# Antibody Fv variants against 6,7-dimethyl-8-ribityllumazine synthase

The target was 6,7-dimethyl-8-ribityllumazine synthase from Alphaproteobacteria.

Target sequence: MNKVLIVEATLHPDTADALSSAVRFVLEQNGIEYERVQVSGIFEIPAAVSIALDAFDYDGAIVVGSLIGQESITLNTIYQECARGVNDISIHFSLPIGFGIFMVENEAQALEQASAIGKQAATCCLELIKIKNLYQSFHNDSGSGYKN

Starting Fv, with heavy (HC) and light (LC) chains each numbered sequentially: VH: EVQLQQSGPELVQPGASVKISCKTSGYDFDANSIHWVKQSHGKSLEWIGGIKPDDGETSYKQSFKDKATLTVDKSSSTAYMELNSLTSEDSAVYYCATAGHIYWGQGTLVTVSA VL: DILLTQSPAILSVSPGERVSFSCRASQSIDTYLHWFQQRINGSPRLLIEYATTSLSGIPSRFSGSGSGTDFTLTINSVESEDIADYYCQQKKEDPRTFGSGTKLEIK

All structures and binding effects here came from computational prediction, with nothing measured at the bench.

## HC A31H and D55E

With HC A31H in CDR-H1 and D55E in CDR-H2, predicted affinity increased sharply. HC A31 had only grazed the target's helices, whereas histidine hydrogen-bonded to target S21 and lay against A22, F25 and S115. HC D55 had hardly reached target R24, but glutamate, one methylene longer, formed a salt bridge. Both plausibly closed gaps, though their shares could not be separated here. This variant became the incumbent.

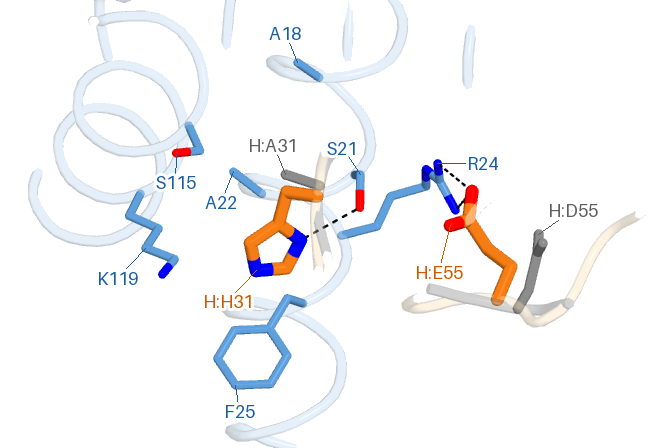
HC A31H and D55E near target S21, A22, R24, F25 and S115, with old side chains gray, new ones orange and target residues blue. Throughout, dashed lines are the polar contacts of just the one model drawn; some don't hold up in repeat predictions, and the text doesn't count them.

## HC N32Q

HC N32Q, in CDR-H1, scored level with the incumbent. Asparagine had skimmed target A18 and L111; the longer glutamine rested on L111 and hydrogen-bonded to its backbone. Meanwhile, HC H31 lost its packing against target S115, which may have offset the gain. HC N32 stayed.

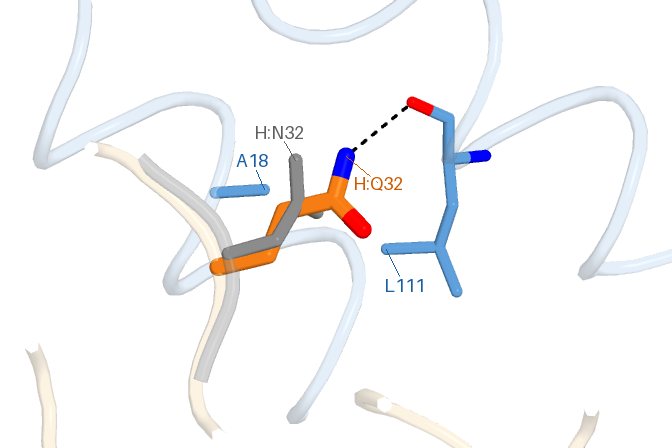
HC N32Q beside target A18 and L111.

## HC D54V and G56D

The CDR-H2 pair HC D54V and G56D ranked better than the incumbent. HC D54 had only brushed target S21 and F25, while valine settled against F25, a natural partner for a nonpolar side chain. Neither residue at HC 56 made lasting target contact. Elsewhere, HC H31 reached target K119 and HC E55 gained a hydrogen bond to target S21. Valine seemed the likelier cause, but an indirect effect of HC D56 remained possible. Both were carried forward.

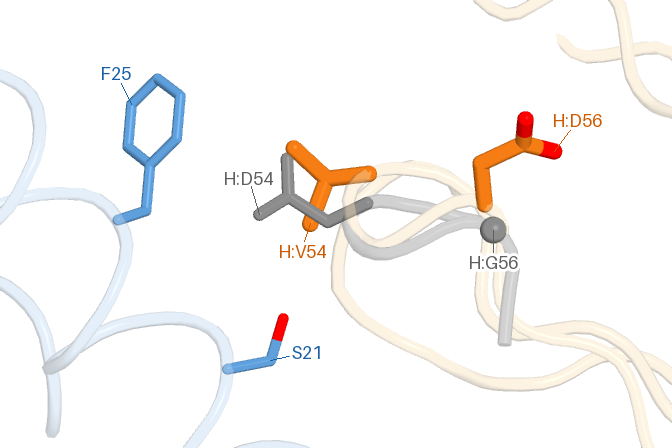
HC D54V and G56D with target S21 and F25.

## LC S56K

LC S56K, in CDR-L2, left predicted affinity essentially unchanged. Serine had hydrogen-bonded to N106 in a target loop, and lysine found no stable partner. That bond apparently contributed little, as often happens when water can replace a polar contact. The incumbent stood.

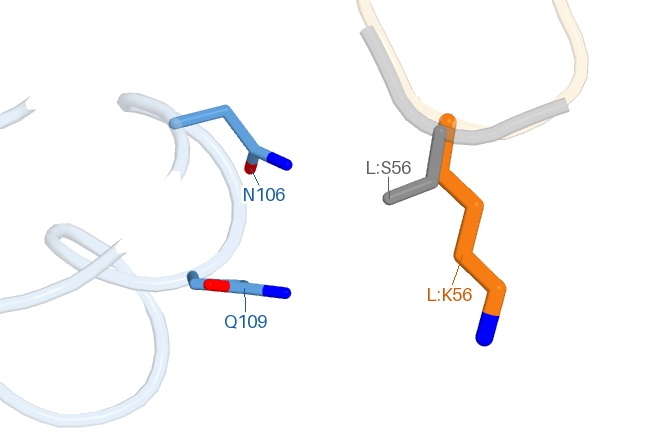
LC S56K near target N106 and Q109.

## HC G100Y

HC G100Y, in CDR-H3, scored far below the incumbent. Glycine had hydrogen-bonded through its backbone to target D14. Tyrosine contacted target D14, T15, E107 and L111 but lost that bond, while HC A99 came off target L111 and HC E55 lost its packing against target R24. The ring probably crowded a close-fitting spot and shifted its neighbors. Glycine was kept.

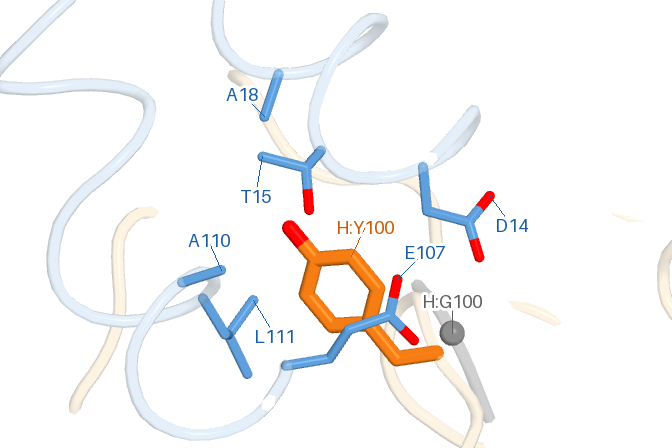
HC G100Y among target D14, T15, E107 and L111.

## HC E55D

Reverting with HC E55D made the design much less likely to bind, by the model. Glutamate had supplied a salt bridge to target R24 and a hydrogen bond to target S21. Aspartate scarcely reached R24, and HC K52 now sat near that arginine's like charge. Since the charge at HC 55 was unchanged, reach was the likely difference. Glutamate stayed.

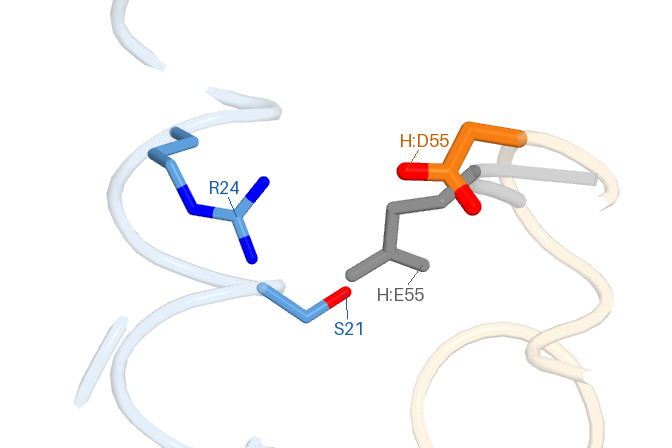
HC E55D with target S21 and R24.

## HC K52N

Predicted affinity decreased steeply with HC K52N in CDR-H2. Lysine's salt bridge to target D17 gave way to hydrogen bonds with D17 and S21. HC H31 and E55 both lost their own bonds to target S21, and HC E55 ended up near the negative target E28. New contacts from HC V54 to target S21 and HC E55 to target Y34 did not compensate. The lysine, which was retained, probably helped position the loop as well as pairing charges.

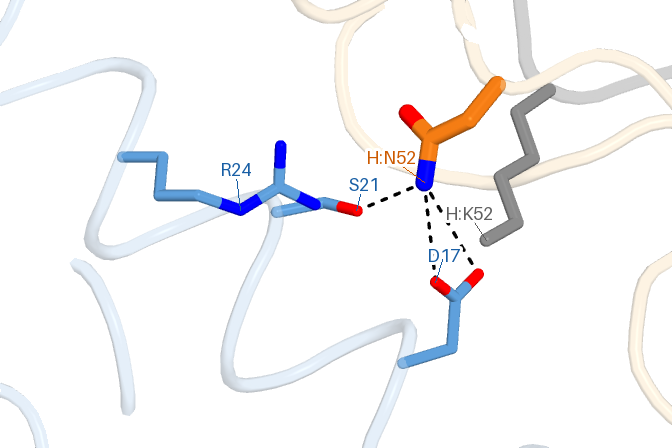
HC K52N with target D17, S21 and R24.

## HC H31A and V54D

Together, HC H31A and V54D ranked far worse than the incumbent. Alanine gave up histidine's hydrogen bond to target S21 and its snug fit against A22, F25, S115 and K119. Aspartate still met target F25, but put a charge against a nonpolar ring. Either change could have been costly, and neither was kept.

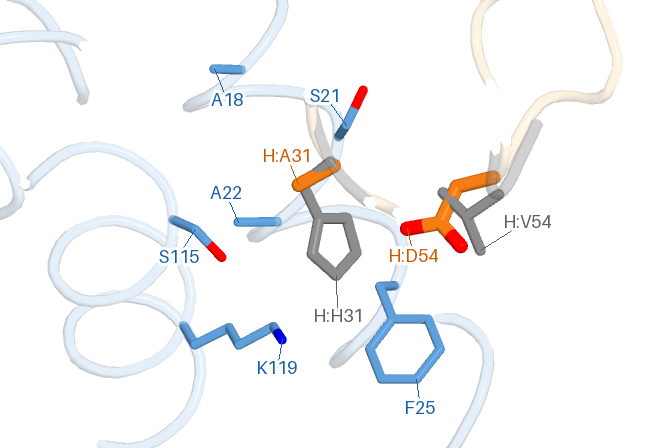
HC H31A and V54D near target S21, A22, F25, S115 and K119.

## HC V54Y

HC V54Y scored above the incumbent. Valine had contacted only target F25; tyrosine kept that contact and extended along the helix to lie against E28 and hydrogen-bond to it. An aromatic ring tipped with a hydroxyl seemed well matched to a phenylalanine flanked by a carboxylate. Although HC H31 lost touch with target K119, this became the new incumbent.

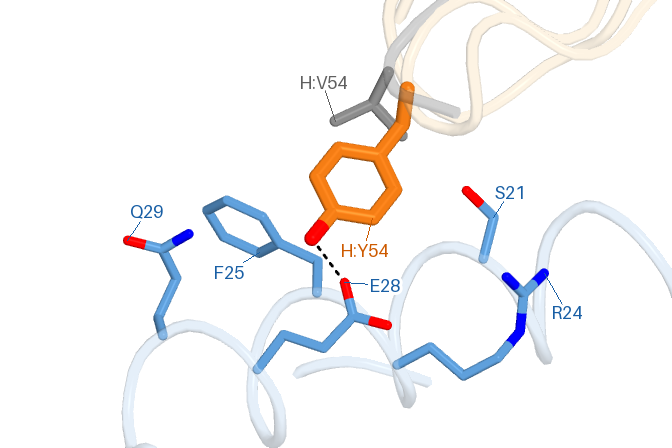
HC V54Y beside target R24, F25 and E28.

## HC I102G and LC T53I

Combining HC I102G in CDR-H3 with LC T53I in CDR-L2 gave about the same ranking as the incumbent. Glycine abandoned isoleucine's contact with target A108. On the LC, isoleucine nestled against target I68 and N106, where threonine had merely skirted E105 and N106. HC A99 gained contact with target D14, while HC G100 lost its backbone bond there. Gains and losses may have cancelled, or all been minor. The incumbent remained.

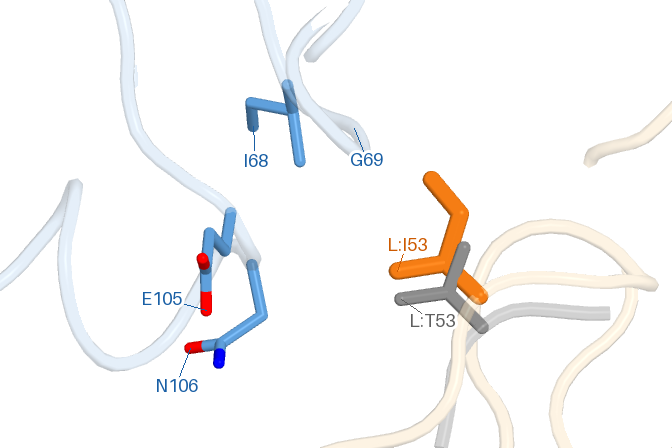
LC T53I near target I68, E105 and N106.

## HC Y54D and G100A

For HC Y54D with G100A, predicted affinity decreased greatly. Aspartate surrendered tyrosine's contacts with target F25 and E28 and brought a like charge near E28. Alanine preserved the backbone bond to target D14 while adding a methyl against D14 and E107. LC K91 lost its salt bridge to target E107, and HC E55 its bond to target S21. Repulsion and crowding were both plausible causes, and both substitutions were dropped.

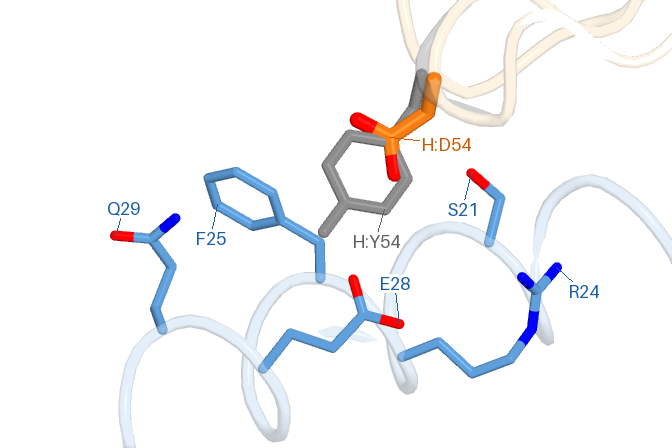
HC Y54D near target R24, F25 and E28.

## HC D28L and G100V

The variant carrying HC D28L in CDR-H1 and G100V scored well below the incumbent. HC D28 had hydrogen-bonded to target S115 and formed a salt bridge with K119; leucine could do neither. Valine pressed against target D14, E107 and L111 without glycine's backbone bond. HC A99 gained contact with target D14, but LC K91 again lost its bridge to target E107, suggesting that a side chain at HC 100 disturbed this charged cluster. Neither substitution was adopted.

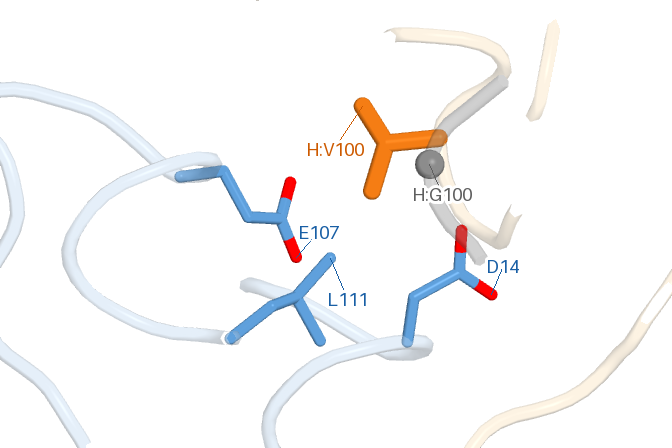
HC G100V among target D14, E107 and L111.

## HC D28T and H31Q

HC D28T plus H31Q was far less likely to bind, by the model. Threonine still touched target S115, but without aspartate's hydrogen bond or its bridge to K119. Glutamine traded histidine's bond to target S21 for one to the A22 backbone and lost contact with F25. The cost could not be assigned to either alone, and the incumbent held.

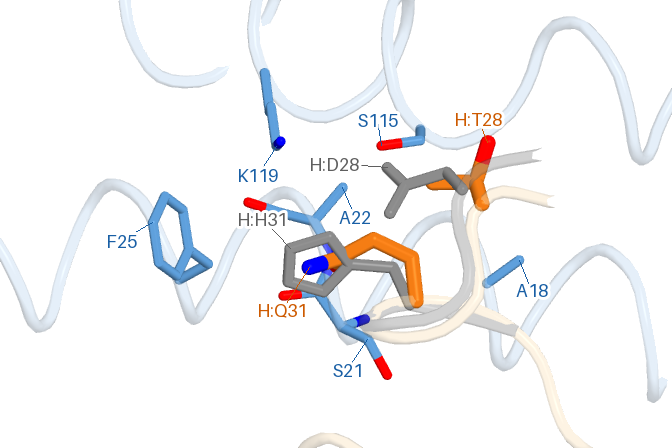
HC D28T and H31Q with target S21, A22, F25, S115 and K119.

## HC D28W and LC Y32H

HC D28W paired with LC Y32H in CDR-L1 ranked much worse. Tryptophan only glanced off target E112, forfeiting the interactions with S115 and K119. LC Y32 had rested on target L11 and P13 and hydrogen-bonded to the L11 backbone; the shorter histidine made only faint contact. Both losses may have mattered, and neither substitution was kept.

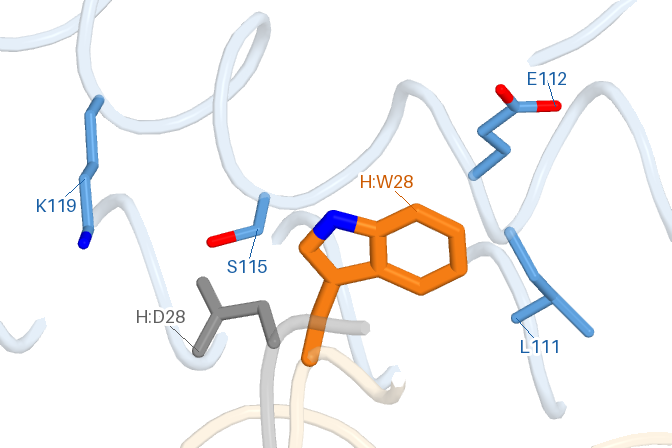
HC D28W near target L111, E112, S115 and K119.

## The final design

The best design carried HC A31H, D54Y, D55E and G56D, with the LC unchanged. It ranked far better than the start, and its interface was predicted with confidence.

Final sequence: VH: EVQLQQSGPELVQPGASVKISCKTSGYDFDHNSIHWVKQSHGKSLEWIGGIKPYEDETSYKQSFKDKATLTVDKSSSTAYMELNSLTSEDSAVYYCATAGHIYWGQGTLVTVSA VL: DILLTQSPAILSVSPGERVSFSCRASQSIDTYLHWFQQRINGSPRLLIEYATTSLSGIPSRFSGSGSGTDFTLTINSVESEDIADYYCQQKKEDPRTFGSGTKLEIK

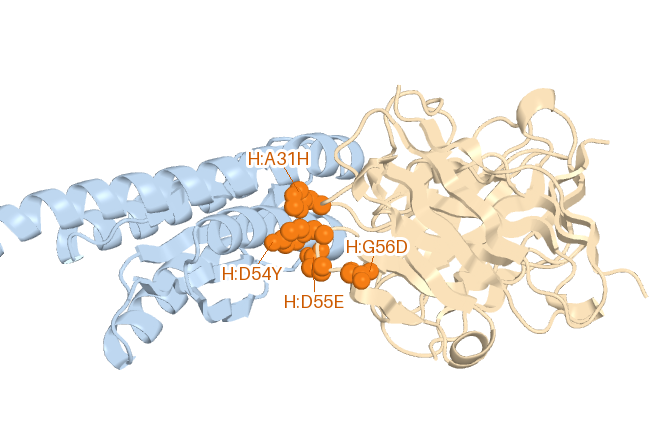
The final complex, with the target pale blue, the binder pale orange and side chains that differ from the start as orange spheres.

## What the predictions favored

Along the target helix from D17 to E28, the predictions favored matching both chemistry and reach: lysine at HC 52 for D17, glutamate at HC 55 for R24 and S21, and tyrosine at HC 54 for F25 and E28. Single substitutions supported each choice. Histidine at HC 31 for target S21 and F25, aspartate at HC 28 for target S115 and K119, and tyrosine at LC 32 for target L11 and P13 also appeared preferred, though these were changed only in pairs.

Around the acidic target D14 and E107, the model favored glycine at HC 100, leaving room beside the salt bridges from LC K91 and R96. Those residues, like LC E49 and Y50 against target E107, were never varied.

The predictions argued against bulk at HC 100, a shorter acid at HC 55, a negative charge near target E28, and losing the charge at HC 52 or, less certainly, HC 28. Extra contacts brought no predicted benefit when they came at the expense of these pairings.